This site on the MIP18 family-like domain-containing protein posed a mixed chemical problem: exposed strand edges needed backbone hydrogen bonds, while the adjoining helices and loops set nonpolar side chains among histidines and glutamates. Every structure and outcome described here was computed, and none rests on a binding measurement.

Target: MNNNDTVLDALSEVVDPEMGISVTELGLIYGVERKQGHVEVTMTLTSPGCPVAPEIMAAVHRAALSVEDVESVHVNLTFSPVWNPRIHATEDAQMELGVF

Starting nanobody: EVQLVESGGGVVQPGGSLRLSCAASGFTISTNVMYWYRQAAGIERELIASITILGKKYYVKSVKGRFTISRDNSENTMYLQMNSLRAEDTGLYYCAKRRPVYSDDPFTVGPLPPYWGQGTLVTVSS

Modelled complex:
Amino acid sequence: MNNNDTVLDALSEVVDPEMGISVTELGLIYGVERKQGHVEVTMTLTSPGCPVAPEIMAAVHRAALSVEDVESVHVNLTFSPVWNPRIHATEDAQMELGVF
Amino acid sequence: EVQLVESGGGVVQPGGSLRLSCAASGFTISTNVMYWYRQAAGIERELIASITILGKKYYVKSVKGRFTISRDNSENTMYLQMNSLRAEDTGLYYCAKRRPVYSDDPFTVGPLPPYWGQGTLVTVSS
């Protein structure tokens, strides 16, 4: 529940096709910044060699762009820090992944 | 302009408590993964705690059970409650977030430099 959660709500619909889990539940979204009609999304992937990286990134871009009054989107992919499910994923996502 | 300002540091005896604040401006704290780092003299900054966009909290072993991270979205401020302080907790404490890089391209890839605050000094001494 936050002031910019319409973009986050849209991003929550994006699913990692290999994991079958929302990118927001996985903790792949490190940040969202909205300035006027522009949105900056900072994200990561479960690994640097993820074969579906372009598909996920394109889906994130489309989802953010679909939000009312969003005119442009830039997606920043970073592995700094490297995704760690114990740090980043929700408890429900950790259970689905078998992380304890 | 993005700014992070830490405060609340000071000198305390072992076993004491401090509450650190990280006041943020230029972005919304609740839509960004936020981190606390500390740096002892002569050592690299180390991650000690984080809070995710969905509110998941993480702590390194050395502080788990003693430190509590939290945020107040109405004040756009993150906190670190530090209890049962020990001499090894002495250091400069920073809050941080990942910094996006503006581009005309729809995608960029790379290490993103963090925004750091100025730090607040915590000294635990008898």

Numbering is sequential along each chain, not by an antibody scheme. In the starting model, the binder's CDR3 loop paired with the backbone of target Val75 and Leu77, CDR1 paired with target Tyr30 and Val32, and CDR2 reached target Leu8, Ile29 and the helix at Arg86 to His88. Each mutant carried substitutions in the binder and was compared with the reference, the best design up to that point.

## Mutant 1: positions 107 and 114

Phe107→Tyr with Pro114→Phe ranked worse than the starting design. The tyrosine kept the old ring's contacts with target Met57, His61 and Val75 but lost target Ala58, and binder Thr108 stopped resting against target His74. Position 114 made no lasting target contact with either side chain, though an indirect effect remained possible.

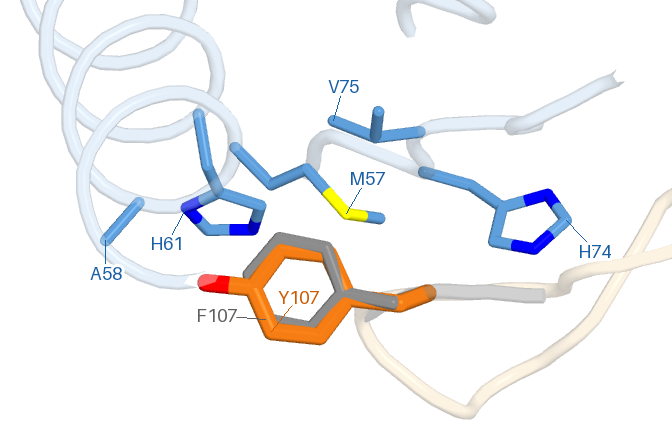
Phe107→Tyr beside target Met57, Ala58, His61 and Val75, with the old side chain gray, the new one orange and target residues blue. Here and below, any dashes link polar atoms that lie close in one sampled model; some don't hold up in repeat predictions, and the text doesn't count them.

## Mutant 2: positions 28 and 56

Thr28→Leu and Lys56→Asp were predicted to weaken binding greatly, and the complex could not be modelled reliably. Thr28 had made no consistent contact, whereas Lys56 had hydrogen-bonded to the backbone of target Arg86. Aspartate cannot donate that bond, which may have contributed.

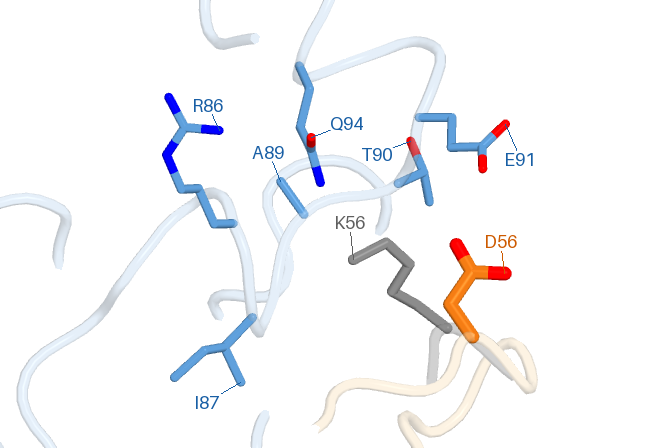
Lys56→Asp laid onto the reference pose, near target Arg86, Ile87 and Glu91.

## Mutant 3: positions 102 and 106

With Tyr102→Phe and Pro106→Asp, the design ranked far worse. Ring 102 moved from target His38 to Glu40. Asp106 kept proline's backbone bond to target Val75 and added hydrogen bonds to target His61 and His74. However, binder Val101 and Ser103 lost contacts with that same His74, and the salt bridge from binder Lys97 to target Glu33 disappeared. The new bonds may have come at their neighbours' expense.

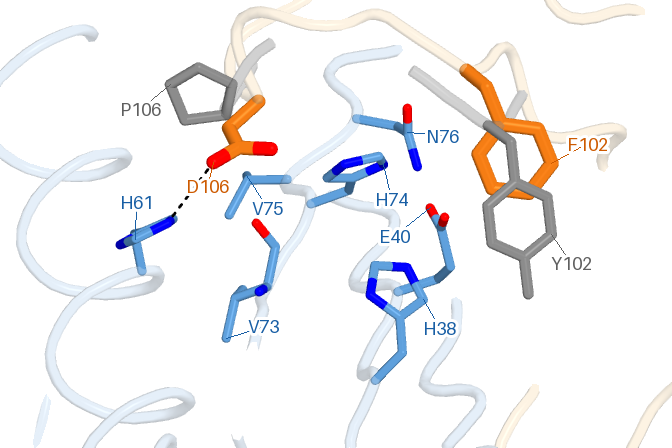
Pro106→Asp and Tyr102→Phe with target His38, Glu40, His61 and His74.

## Mutant 4: positions 27 and 101

The mutant carrying Phe27→His and Val101→His was predicted to bind far more weakly, with no dependable placement on the target. Phe27 had only grazed target Glu33, while the Val101 backbone had bonded to target His74 and Asn76. Replacing nonpolar side chains with histidine may have disturbed either loop's shape.

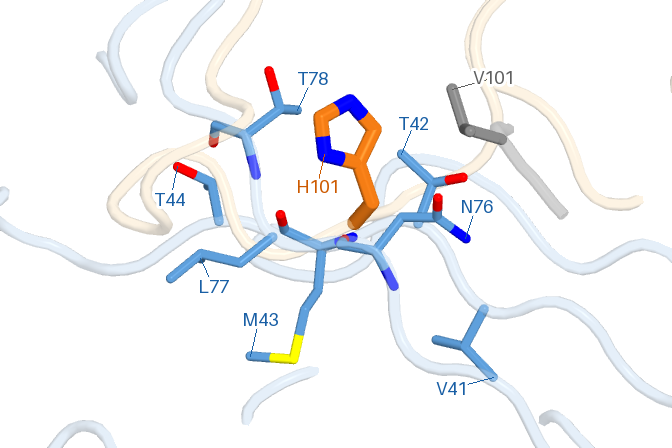
Val101→His superimposed on the reference pose, near target Thr42, Asn76 and Thr78.

## Mutant 5: positions 32 and 33

Asn32→Arg plus Val33→Ile ranked far worse and left the binding geometry uncertain. Asn32 had lain against target Gly31, and Val33 had both touched target Tyr30 and paired with its backbone. Such a close approach may have left little room for larger side chains.

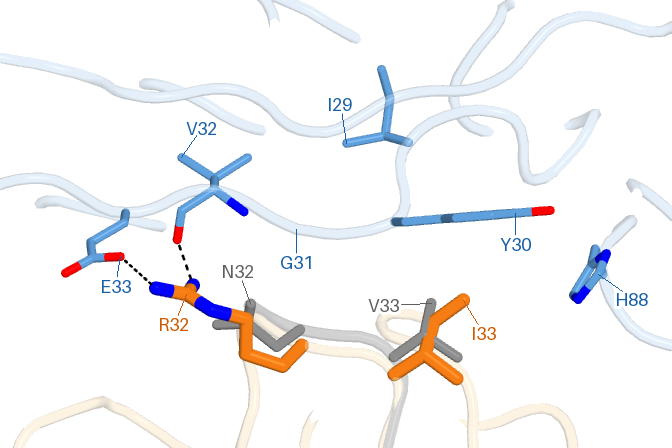
Asn32→Arg and Val33→Ile with target Tyr30, Gly31 and Glu33.

## Mutant 6: positions 53 and 107

Combining Ile53→His with Phe107→Trp was predicted to weaken binding sharply, and no convincing complex emerged. Ile53 had nestled against target Leu8 and Ile29, a nonpolar patch that probably suited histidine poorly. Tryptophan may also have been too bulky for Phe107's place among target Met57, Ala58, His61 and Val75.

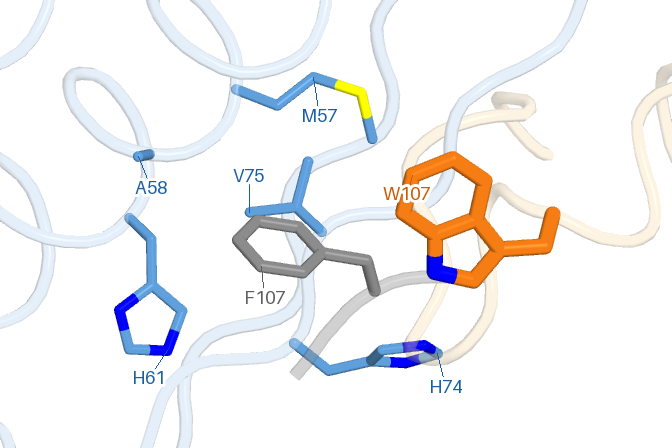
Phe107→Trp laid onto the reference pose, among target Met57, Ala58, His61 and Val75.

## Mutant 7: positions 33 and 108

Val33→Ile with Thr108→Asn ranked far worse. Ile33 preserved valine's contacts with target Tyr30. Thr108 had hydrogen-bonded to target His74 and Asn76 and paired with the backbone of target Val75 and Leu77, but Asn108 held no stable contact and the binder shifted. This suggested broken strand pairing, although the isoleucine could have contributed.

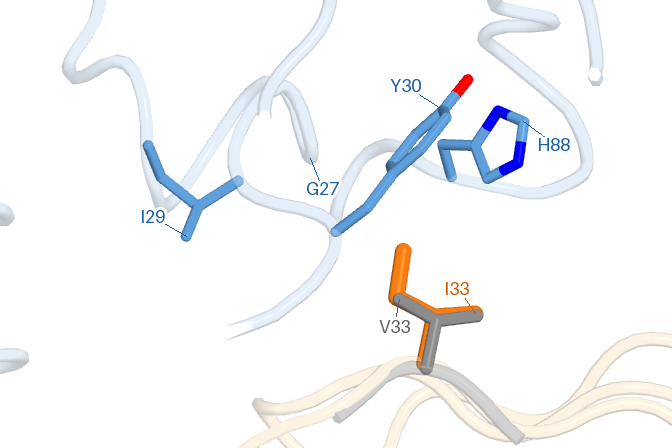
Val33→Ile beside target Ile29, Tyr30 and His88.

## Mutant 8: positions 33 and 106

Val33→Trp and Pro106→Ile gave a design predicted to bind much more weakly, with no trustworthy pose. The original residues had made backbone bonds to target Tyr30 and Val75, respectively. A large indole or the loss of proline's rigidity could have upset those pairings.

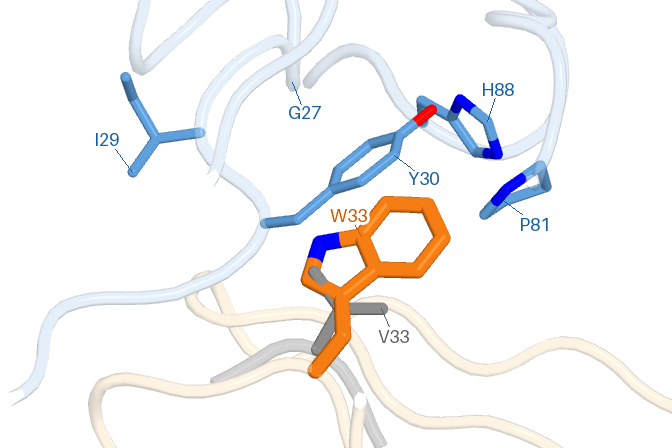
Val33→Trp with target Tyr30, Pro81 and His88.

## Mutant 9: positions 50 and 103

Ser50→Asn together with Ser103→Asn ranked far worse. Position 50 still only brushed target Ile87, but Asn103 largely gave up serine's contact with target His74. Binder Thr52, Leu54 and Thr108 also lost their packing against target His88, Thr24 and His74, respectively, suggesting that the larger amides unsettled both loops.

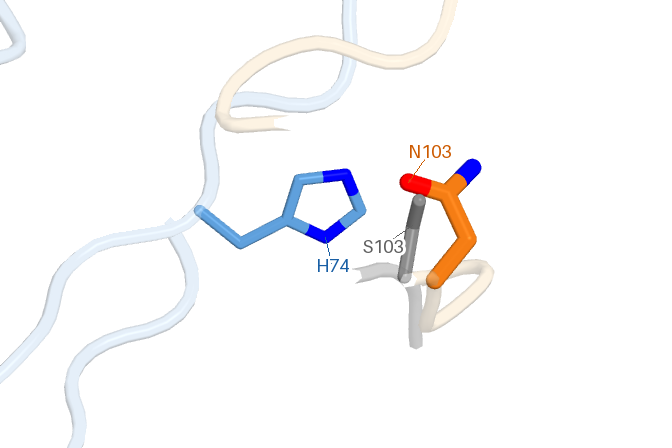
Ser103→Asn next to target His74.

## Mutant 10: positions 107 and 110

Phe107→Tyr and Gly110→Asp were predicted to weaken binding substantially. Tyr107 retained all the old ring's contacts. Asp110 stayed paired with target Leu77 and engaged target Asn76, but glycine's backbone bond to target Thr78 vanished, as did binder Leu112's contact there. A side chain at 110 may have distorted the end of the paired strand.

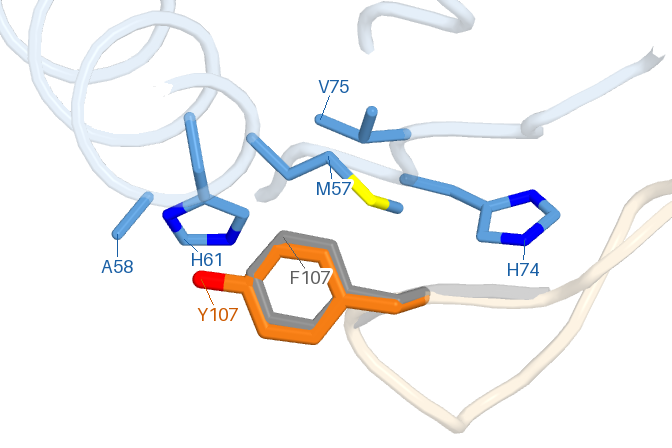
Phe107→Tyr among target Met57, Ala58, His61 and Val75.

## Mutant 11: positions 105 and 107

The pairing of Asp105→Asn with Phe107→Tyr ranked far worse. Position 105 remained at the fringe of target His74, Tyr107 lost target Ala58, and binder Tyr102 left target His38. These modest changes did not explain so large a drop.

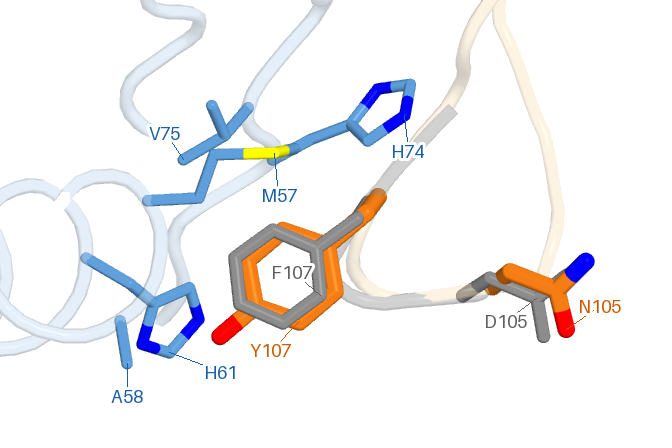
Phe107→Tyr and Asp105→Asn with target Met57, Ala58, His61 and His74.

## Mutant 12: positions 103 and 108

With Ser103→Gly and Thr108→Ser, the binder was predicted to bind more weakly. Ser108 preserved threonine's hydrogen bonds, yet both positions lost their close fit against target His74. Each substitution removed atoms, so covering that histidine seemed to matter alongside bonding to it.

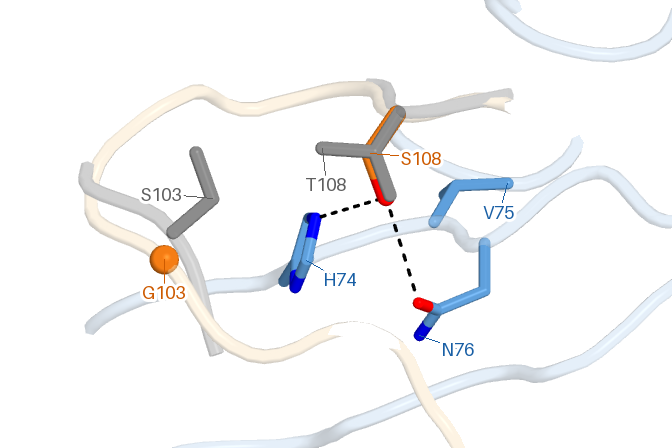
Thr108→Ser and Ser103→Gly beside target His74, Val75 and Asn76.

## Mutant 13: positions 31 and 102

Thr31→Ser with Tyr102→Lys ranked about level with the starting design, which remained the reference. Ser31 kept its backbone pairing with target Val32 but traded a side-chain bond there, and contact with target Leu8, for a bond and contact with target Asn4. Lys102 left target His38 and only skimmed target His74. The effects were either small or offsetting.

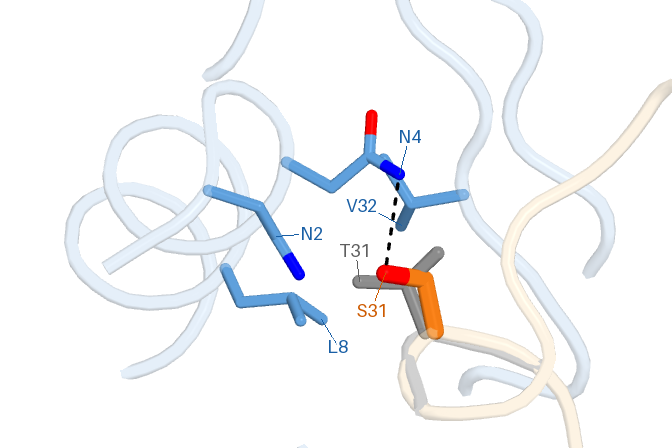
Thr31→Ser with target Asn4, Leu8 and Val32.

## Mutant 14: positions 106 and 107

Pro106→Arg plus Phe107→Asn was predicted to weaken binding severely, and the pose was unresolved. Proline had paired with target Val75, and phenylalanine had lain between that strand and the helix bearing target Met57. A small polar amide probably could not replace the ring, and arginine may have loosened the loop.

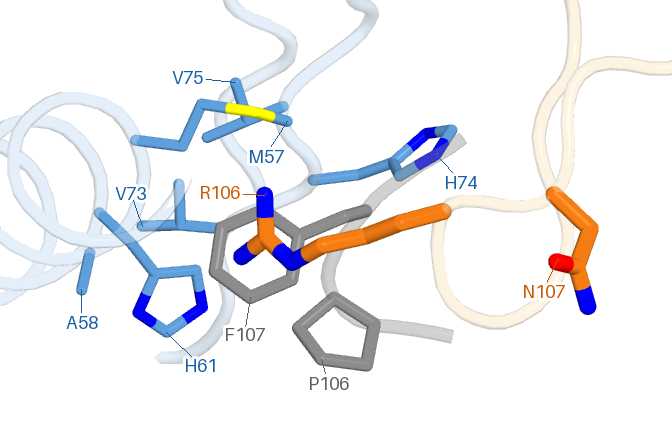
Phe107→Asn and Pro106→Arg overlaid on the reference pose, with target Met57, His61 and Val75.

## Mutant 15: positions 107 and 111

Phe107→Tyr with Pro111→Gln ranked better, and both were carried into the new reference. Tyr107 kept contact with target Met57, Ala58, His61 and Val75. Where proline had scarcely reached the target, Gln111 hydrogen-bonded to target Thr78 and leaned on target Ser80. The backbones of binder Thr28 and Gly110 gained bonds to target Glu33 and Asn76, respectively, though binder Lys97 lost its salt bridge. Since Tyr107 had appeared in poorer mutants, glutamine was the likelier contributor, but it was never tested alone.

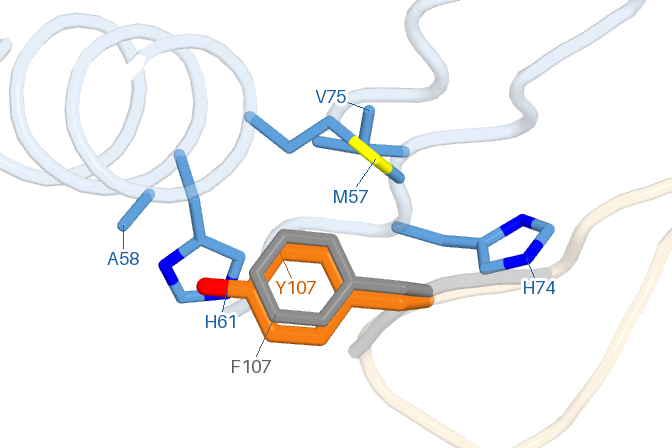
Phe107→Tyr alongside target Met57, Ala58, His61 and Val75.

## Mutant 16: positions 52 and 106

Thr52→Met and Pro106→Trp ranked far worse than the new reference and yielded no credible pose. Thr52 had rested on target His88, and Pro106 had bonded to the backbone of target Val75. Added bulk at either site, or a less constrained CDR3, could have been responsible.

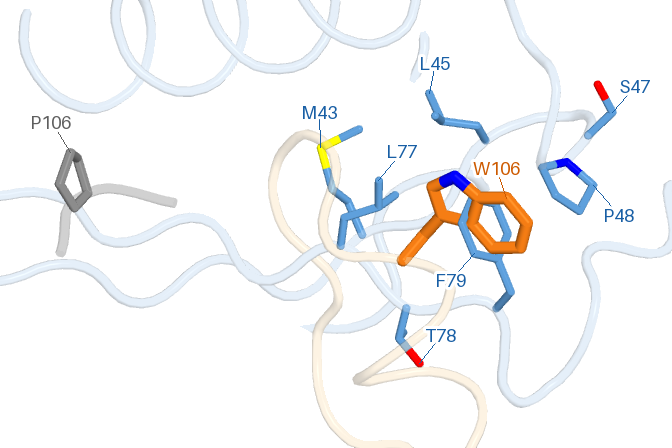
Pro106→Trp laid onto the reference pose, with target Met43, Leu45, Leu77 and Phe79.

## Mutant 17: positions 102 and 105

The mutant with Tyr102→Ser and Asp105→Tyr was predicted to bind far more weakly. In the reference, Tyr102 had lain against target Glu40, which serine hardly reached. Position 105 stayed marginal to target His74, so any cost there may have come from lost charge or altered loop shape.

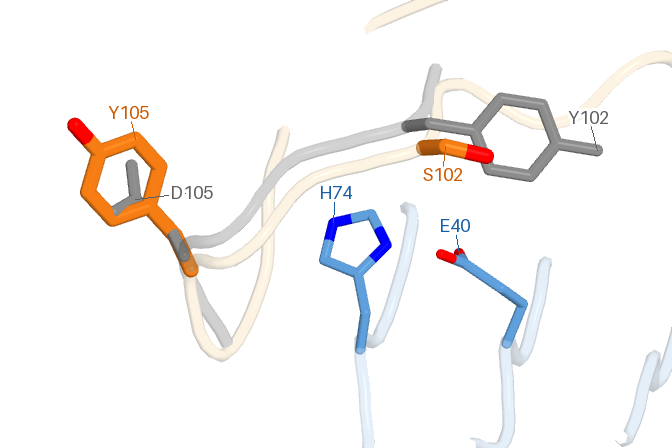
Tyr102→Ser and Asp105→Tyr near target Glu40 and His74.

## Mutant 18: positions 98 and 105

Arg98→Val and Asp105→Glu were predicted to strengthen binding, and both were kept. Valine retained arginine's contact with target Tyr30, a suitable partner for a nonpolar side chain, but gave up target Thr78 and Ser80. Glu105 preserved the negative charge and stayed peripheral to target His74. New hydrogen bonds joined binder Thr28 to target Glu33, and binder Lys56 and Gln111 to the backbones of target Ile87 and Phe79, while binder Leu54 lost packing. The smaller valine may have let the loops resettle, but neither substitution was isolated.

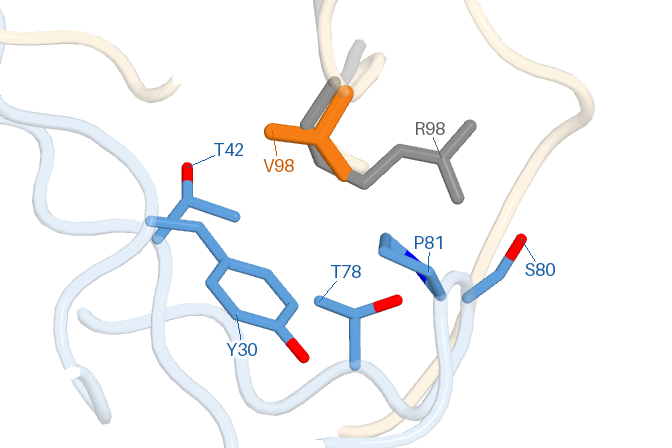
Arg98→Val with target Tyr30, Thr78 and Ser80.

## What the predictions favored

Mutant 18 was the best design overall and ranked far better than the start. It carried Arg98→Val, Asp105→Glu, Phe107→Tyr and Pro111→Gln.

Final nanobody: EVQLVESGGGVVQPGGSLRLSCAASGFTISTNVMYWYRQAAGIERELIASITILGKKYYVKSVKGRFTISRDNSENTMYLQMNSLRAEDTGLYYCAKVRPVYSDEPYTVGQLPPYWGQGTLVTVSS

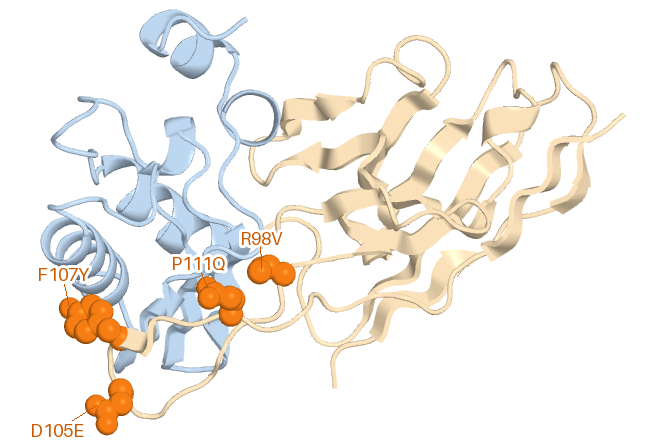
The final complex, with the target pale blue, the binder pale orange and side chains differing from the start as orange spheres.

Because substitutions came in pairs, preferences at single positions remained inferences. The predictions favored a CDR3 paired along target Val75 to Leu77, with rigid Pro106, branched hydroxyl-bearing Thr108 and Gly110, and with Ser103 helping to cover target His74. Position 107 suited phenylalanine or, depending on its partner substitution, tyrosine against target Met57, Ala58, His61 and Val75. The best combination also had a polar amide at 111, a compact nonpolar residue at 98 and an acid at 105.

In the other loops, the predictions favored backbone pairing through binder positions 31 and 33, modest side chains at 32 and 33, nonpolar Ile53 against target Leu8 and Ile29, and a donor such as Lys56 for the backbone of target Arg86 and Ile87. They argued against replacing Pro106, Thr108 or Gly110, enlarging Val33, removing the charge at 105, or putting tryptophan or asparagine at 107. Extra hydrogen bonds were no guarantee of a better rank when neighbouring contacts were lost.